Substitutions in a nanobody against toxin CcdB

The target is toxin CcdB from Acetobacteraceae: MARLDVYPMPGKRRAGYVVDVQAELLSKLATRMVVPLIPASDAPPPISELNPIIEIQDVPHVFLTQALASIPVSELRKPICSIDTHHDSITRALDVLFVGF

The starting nanobody, numbered sequentially along its chain, is: QVQLQESGGGLVEAGGSLRLSCLGSGLISSLYFVGWFRQAPGKEREFVASIDPRIDLTNYADSVKGRFTISRDNAKNTVYLQMSSLKPEDTAVYYCAGFSIFEGVVWGQGTQVTVSS

Computed backbone of the complex, before any changes:
């Protein structure tokens, strides 16, 4: 598992994903910090830089930063893809959440 | 497990008002957002309004701004959509939805709103 890997949403729901946003240095922890990706059609309009839009398999998703959560590593199955190419916008979204700028 | 139940739909004349209610079976305040979507026959579901109960942020579709107001009453575990100045174009099934990371997006069953001229 690597930072910015994308996993299927935990549980039985099939719409959406979670993004691993935890630093590689902290890979020994039993939990990972994740941010949900929700199809844009199922989500409220994105909030400026807090909620970048990321396409997964040609479908726009909202990176719902304010729903950041800790989940057990056992809930993270096989990754679908990596969104490392969105590193800058994701880092910005997390900065908005934690620092405000 | 949060389940959502809509109520308050019905038939109303153009220019009239209705209030929709979304009652949760679990704490609505634990959801990351609660919102309303609608689907008219033969059209795709569209966003109407949402409230983020943690930061008290509301959002509205452009087509309903100034006419609809979303609000919450945490004591009653309910989110409301006050609809005013209704138009025939507002005719749709209205769905309440919310998000929980372990359940994904949770949908109610819908309530029909019909606006006659």
């Amino acid at each position: 598992m690597a930072r910015l890997d994308v996993y299927p949403m935990p549980g039985k729901r099939r719409a959406g994903y979670v993004v691993d946003v935890q630093a590689e240095l902290l890979s020994k922890l039993a939990t990972r910090m994740v941010v949900p990706l929700i199809p844009a059609s199922d989500a409220p309009p994105p909030i400026s830089e807090l909620n970048p839009i990321i396409e997964i398999q040609d479908v726009p998703h909202v990176f719902l930063t304010q729903a950041l959560a800790s989940i057990p590593v056992s809930e993270l199955r096989k990754p679908i893809c990596s969104i490392d190419t969105h590193h800058d916008s994701i880092t910005r979204a997390l900065d908005v959440l934690f620092v405000g700028f | 497990q949060v389940q959502l139940q809509e109520s308050g739909g019905g038939l109303v004349e153009a220019g009239g008002s209705l209030r929709l209610s979304c009652l949760g079976s679990g704490l609505i305040s634990s959801l990351y957002f609660v919102g309303w979507f609608r689907q008219a026959p033969g059209k795709e579901r569209e966003f109407v309004a949402s409230i983020d109960p943690r930061i008290d942020l509301t959002n509205y579709a452009d087509s309903v701004k100034g006419r609809f107001t979303i609000s919450r009453d945490n004591a009653k575990n309910t989110v409301y959509l006050q609809m005013s100045s209704l138009k025939p174009e507002d005719t749709a099934v209205y769905y309440c939805a919310g998000f929980s990371i372990f359940e994904g997006v949770v949908w109610g069953q819908g309530t029909q709103v019909t606006v006659s001229s």

Every structure and effect described here rests on a computed prediction of the interface, not on measurement.

Carrying Phe33Tyr in the nanobody's CDR1, the modelled complex appears about as stable as the starting one. Phenylalanine rests against target Pro44. Tyrosine keeps that contact, reaches target Leu64 and hydrogen bonds to the backbone of target Asp42. The added contacts bring no clear gain, so the starting design remains the parent, meaning the best design so far and the base for the next variant.

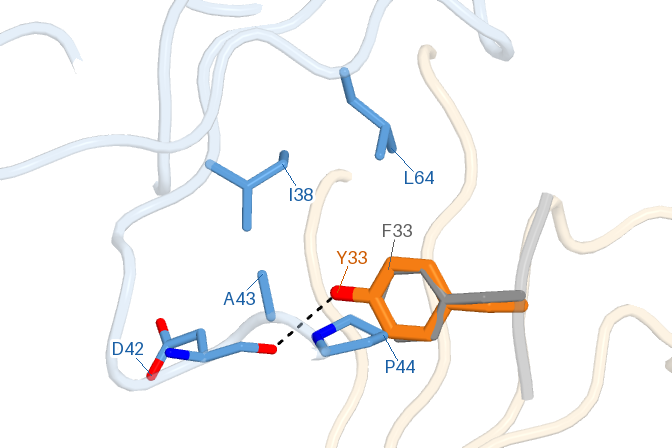
Phe33Tyr is shown with the old side chain in gray, the new one in orange, and target residues including Asp42, Pro44 and Leu64 in blue. These views use one predicted model apiece and draw its polar contacts as dashes; the text follows the consensus of the predictions, so the two can differ.

Swapped into the parent, Val105Tyr in CDR3 impairs predicted binding. The compact valine sits against target Asp42, and a large aromatic ring may not fit there. The variant cannot be placed reliably on the target, so crowding is only an inference. Valine stays.

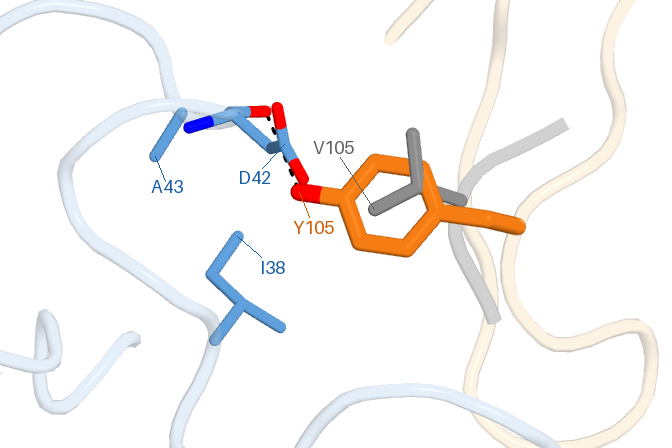
Val105Tyr is shown beside target Ile38, Asp42 and Ala43.

In the Tyr32Lys + Ile101Pro variant, predicted recognition of the target is far poorer. In the parent, Tyr32 of CDR1 touches target Ala67, while Ile101 of CDR3 meets a nonpolar patch formed by target Val18, Pro36 and Ala69. Lysine brings a charge toward that surface and proline constrains the loop. Either could be responsible, but the variant's structure is too uncertain to tell, and both are dropped.

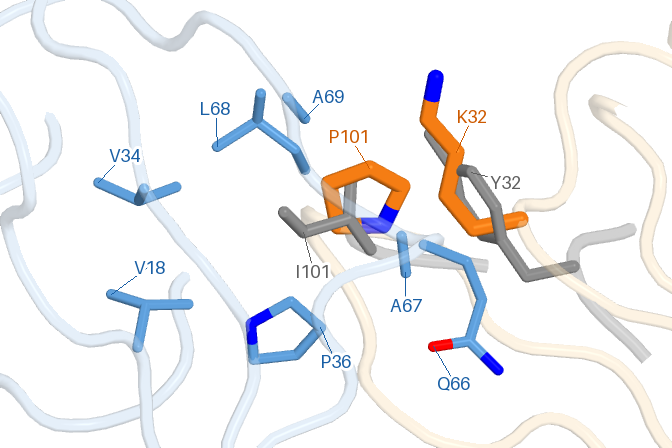
Tyr32Lys + Ile101Pro is shown with target residues including Val18, Pro36, Ala67 and Ala69.

The binder with Tyr32His + Phe102Met is a stronger predicted hit than the parent. Histidine preserves the contact with target Ala67 using a smaller ring. In CDR3, Phe102 lies against target Ile71, whereas Met102 makes a hydrogen bond through its backbone to target Arg14. A flexible side chain may let the loop settle differently, although neither substitution can be credited alone. This variant becomes the parent.

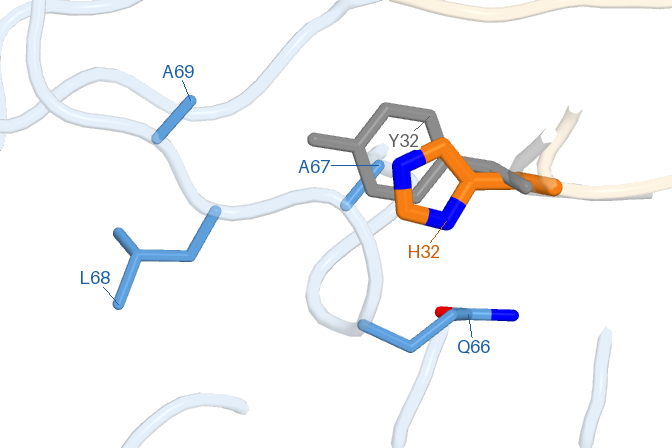
Tyr32His is shown near target Gln66, Ala67, Leu68 and Ala69.

Ser50Gly + Glu103Gly seems to hurt predicted binding badly. The parent's Ser50, in CDR2, touches target Pro44, and its Glu103, in CDR3, only grazes target Arg14. Glycine removes both side chains and frees the backbone, which might loosen the binding surface. No dependable structure is available to check this, and the parent is kept.

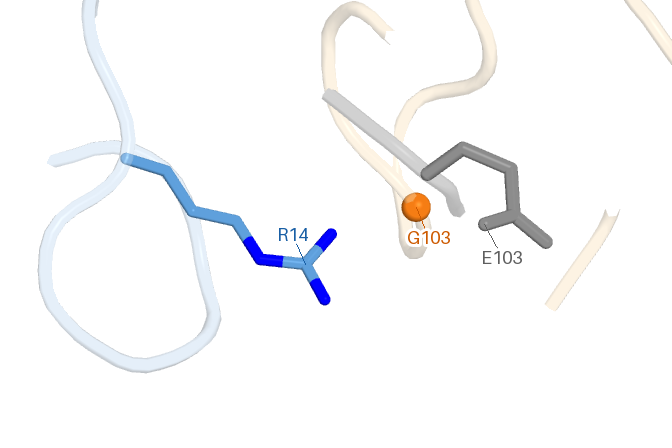
Glu103Gly is shown beside target Arg14.

Carrying Ile101Leu, the modelled complex appears more stable than the parent's. Isoleucine contacts target Val18 and Ala69, while leucine instead forms a backbone hydrogen bond to target Arg14. The two are equal in size, but leucine branches farther from the main chain, which may let the loop take a more suitable shape. Leu101 is carried forward.

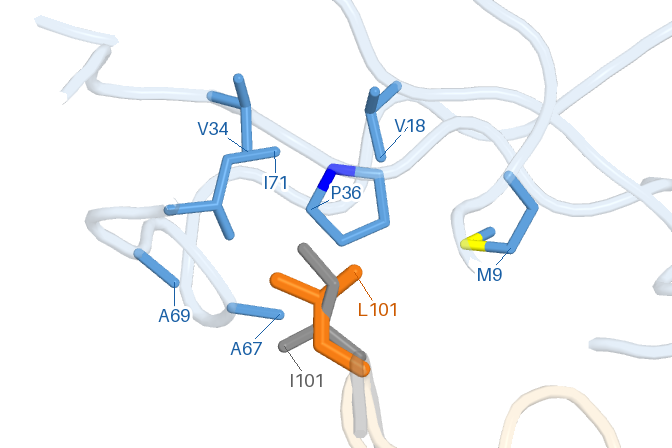
Ile101Leu is shown among target residues including Val18, Pro36 and Ala69.

Introduced into this new parent, His32Leu + Phe99Arg sharply impairs predicted binding. The parent's His32 touches target Ala67, and its Phe99, in CDR3, nestles among target Met9, Pro36, Ile38 and Leu64. Burying a charged arginine in that hydrophobic cluster would probably be costly. The variant's placement is unreliable, however, and Leu32 may share the blame. Neither is kept.

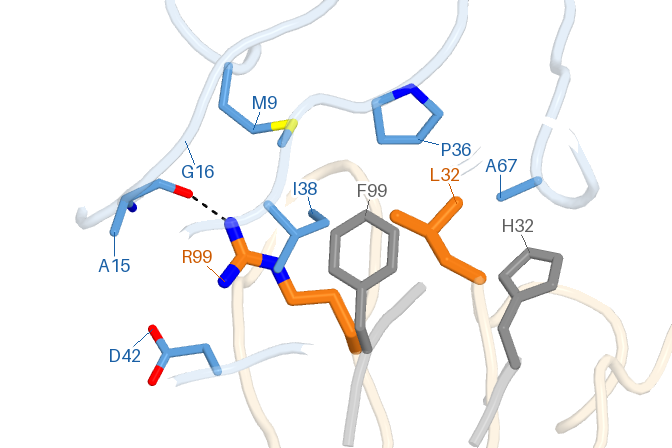
His32Leu + Phe99Arg is shown with target residues including Met9, Pro36, Ile38 and Ala67.

In the Phe99Trp + Glu103Leu variant, computed recognition is much poorer. Tryptophan still meets target Pro36, Ile38 and Leu64, but trades target Met9 for Ala67. Leu103, like the glutamate, hardly reaches target Arg14. Elsewhere, binder Phe37 loses target Asp42 and binder Val105 loses target Ile38. The larger ring may push the nanobody out of position, though its effect cannot be separated from the leucine's. The parent stands.

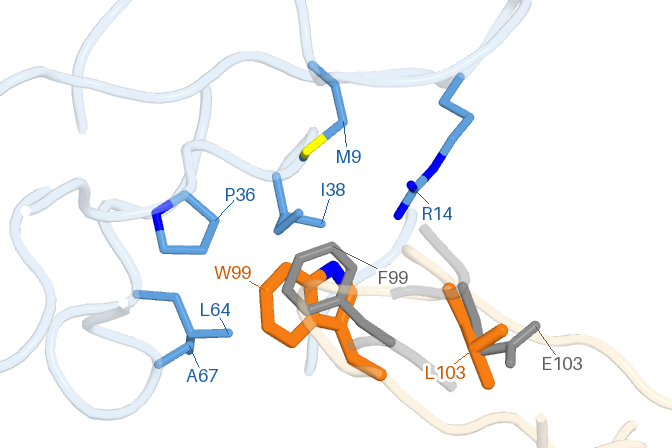
Phe99Trp + Glu103Leu is shown with target Met9, Arg14, Pro36, Ile38, Leu64 and Ala67.

The binder with Met102His is predicted to be a hit comparable to the parent. Both residues hydrogen bond to target Arg14 through their backbone. A main-chain contact can survive a change of side chain, which plausibly explains the tolerance. Methionine is retained.

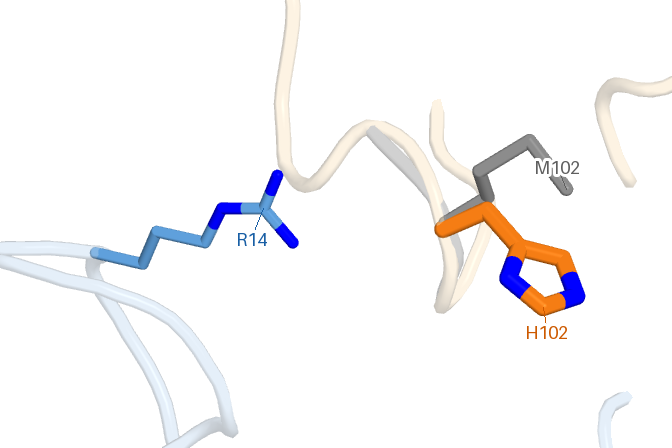
Met102His is shown next to target Arg14.

Ser50Asn seems to hurt binding in the prediction. Both serine and asparagine touch target Pro44, so the contacts alone do not explain the loss. Perhaps the larger, polar amide is awkward against a proline ring, which offers it no hydrogen-bonding partner. Serine stays.

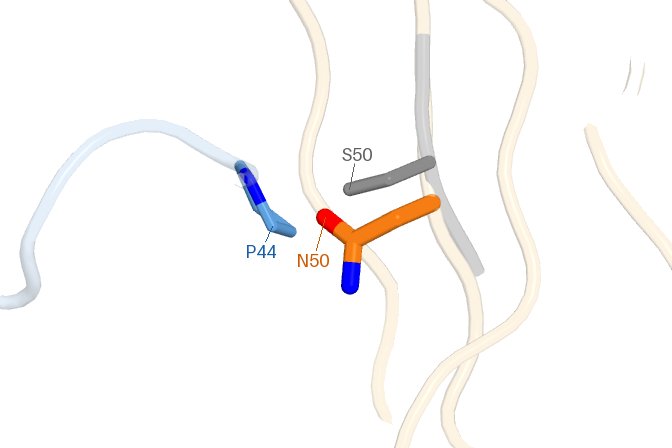
Ser50Asn is shown next to target Pro44.

Carrying Ser50Lys + Glu103Gln, the modelled complex appears far less stable than the parent's, and its geometry is uncertain. Lysine puts a long, charged chain where serine meets target Pro44, while glutamine removes a negative charge near target Arg14. The asparagine result makes position 50 a reasonable suspect without clearing position 103. Both substitutions are discarded.

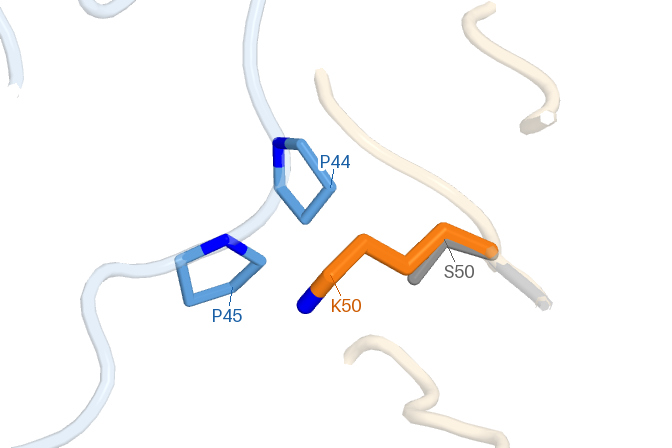
Ser50Lys is shown near target Pro44 and Pro45, with the variant laid onto the parent's pose.

Swapped into the parent, Leu101Trp + Met102Phe weakens predicted binding. Both positions keep their backbone hydrogen bonds to target Arg14. Tryptophan also contacts target Met9, Val18, Val34, Pro36 and Ala69, and hydrogen bonds to the backbone of target Ala67. These contacts do not account for the decline, although two adjacent rings might strain the loop. A more extensive interface need not be a better one, and the parent is unchanged.

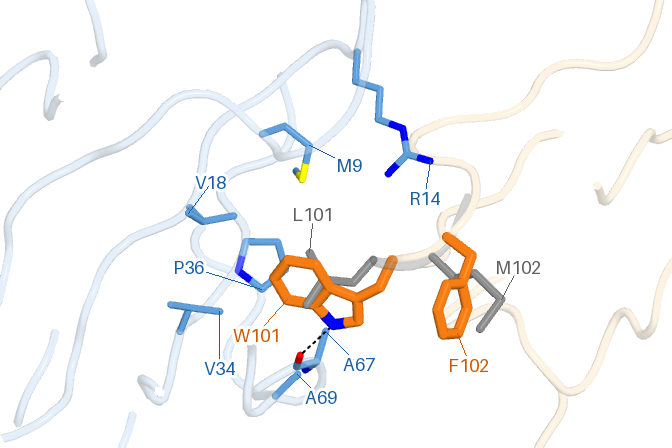
Leu101Trp + Met102Phe is shown with target residues including Arg14, Val18, Pro36 and Ala67.

In the Ser50Leu + Phe99Met variant, recognition is predicted to be far poorer, and no trustworthy arrangement of the complex emerges. Leucine adds bulk beside target Pro44. Methionine is hydrophobic, but lacks the flat, rigid ring that the parent sets against target Met9, Pro36, Ile38 and Leu64. Either change of shape could spoil the fit, and neither is adopted.

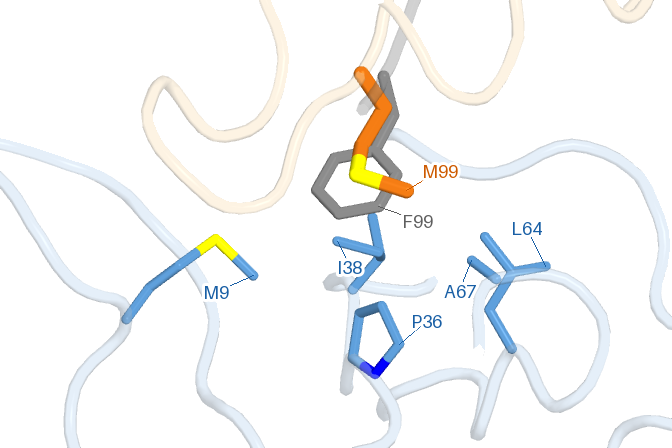
Phe99Met is shown among target Met9, Pro36, Ile38, Leu64 and Ala67.

The binder with Phe33Tyr + Glu103Trp is a stronger predicted hit than the parent. Here Phe33 contacts target Ile38 and Pro44, whereas Tyr33 contacts target Ala43 and Pro44 and hydrogen bonds to the backbone of target Asp42. Trp103 merely brushes target Arg14, as glutamate does. Since Phe33Tyr alone is neutral in the starting design, the gain could come from the tryptophan, the pairing or the changed background. Both substitutions enter the parent.

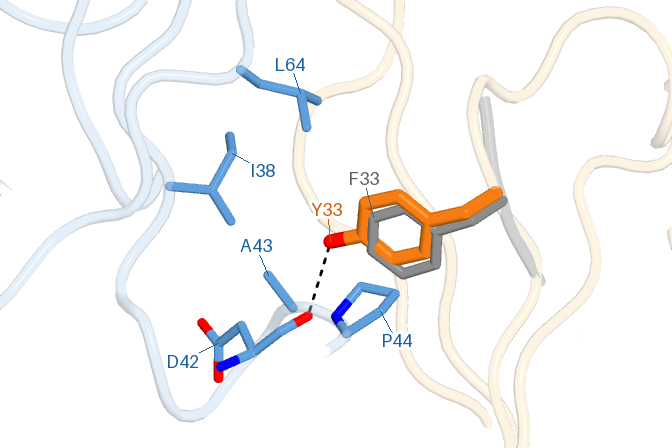
Phe33Tyr is shown with target Ile38, Asp42, Ala43, Pro44 and Leu64.

Ser50Tyr + Met102Asp seems to hurt computed binding severely. Tyr50 still touches target Pro44, and Asp102 keeps the backbone hydrogen bond to target Arg14, but binder Tyr33 loses its contact with target Ala43. The new ring may crowd Tyr33, and the aspartate brings a charge without gaining a salt bridge. Their shares in the loss are unknown, and the parent is retained.

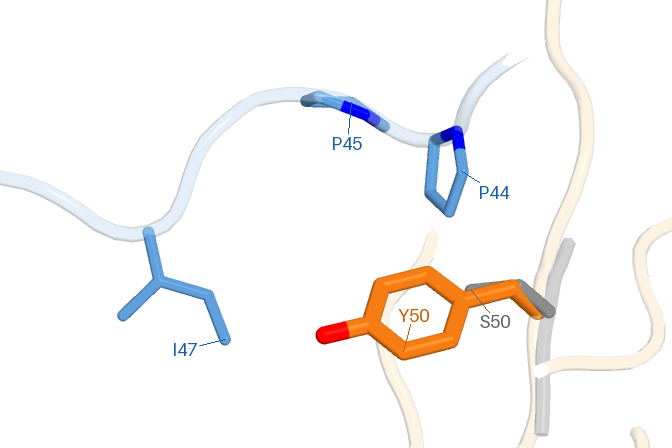
Ser50Tyr is shown beside target Pro44, Pro45 and Ile47.

Carrying His32Ser + Tyr33Val, the modelled complex appears much less stable than the parent's. Two CDR1 rings give way to short side chains. Serine may fall short of target Ala67, while valine has less reach toward target Ala43 and Pro44 and no hydroxyl to offer the backbone of target Asp42. The variant's own contacts cannot be read with confidence, and it is set aside.

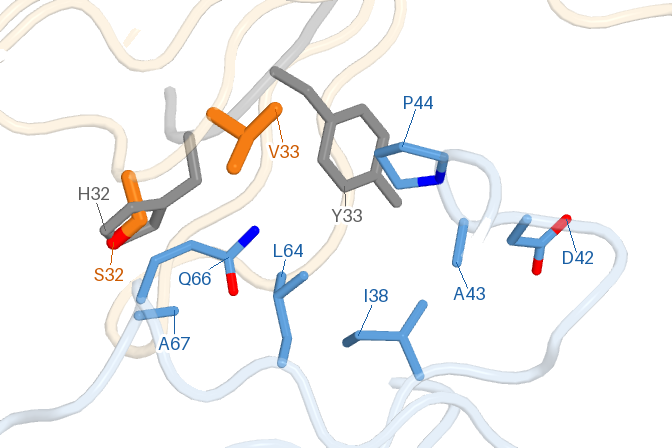
His32Ser + Tyr33Val is shown with target residues including Asp42, Ala43, Pro44 and Ala67.

The best design overall carries Tyr32His + Phe33Tyr + Ile101Leu + Phe102Met + Glu103Trp. It is predicted to bind far better than the starting nanobody, with moderate confidence in the modelled interface.

Its sequence is: QVQLQESGGGLVEAGGSLRLSCLGSGLISSLHYVGWFRQAPGKEREFVASIDPRIDLTNYADSVKGRFTISRDNAKNTVYLQMSSLKPEDTAVYYCAGFSLMWGVVWGQGTQVTVSS

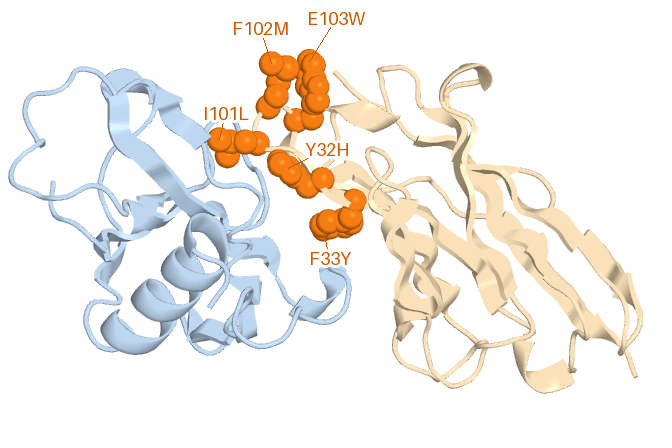
The whole final complex is shown with the target in pale blue, the binder in pale orange and the side chains that differ from the start as orange spheres.

The predictions favor a binder that surrounds target Asp42 through Pro45 largely with aromatic side chains. Binder Tyr33 and the framework residues Phe37, Phe47 and Trp107 fill this role, while binder Arg45 forms a salt bridge with target Asp42 and a hydrogen bond to the backbone of target Ser41. These framework roles rest on modelled contacts alone. Nearby, the binder does best with a small serine at 50 and a compact valine at 105.

For the target's hydrophobic cluster of Met9, Pro36, Ile38 and Leu64, the predictions favor phenylalanine at binder position 99, though every alternative comes paired with another substitution. They also favor a CDR3 backbone that reaches target Arg14, with leucine at 101 and methionine or histidine at 102. Binder His32, against target Ala67, and the peripheral Trp103 each belong to a favorable pair. The changes to avoid are added bulk at 50 or 105 and, on the evidence of paired substitutions, replacing Phe99, placing large rings at both 101 and 102, removing both rings at 32 and 33, and putting proline or glycine at the loop positions tried.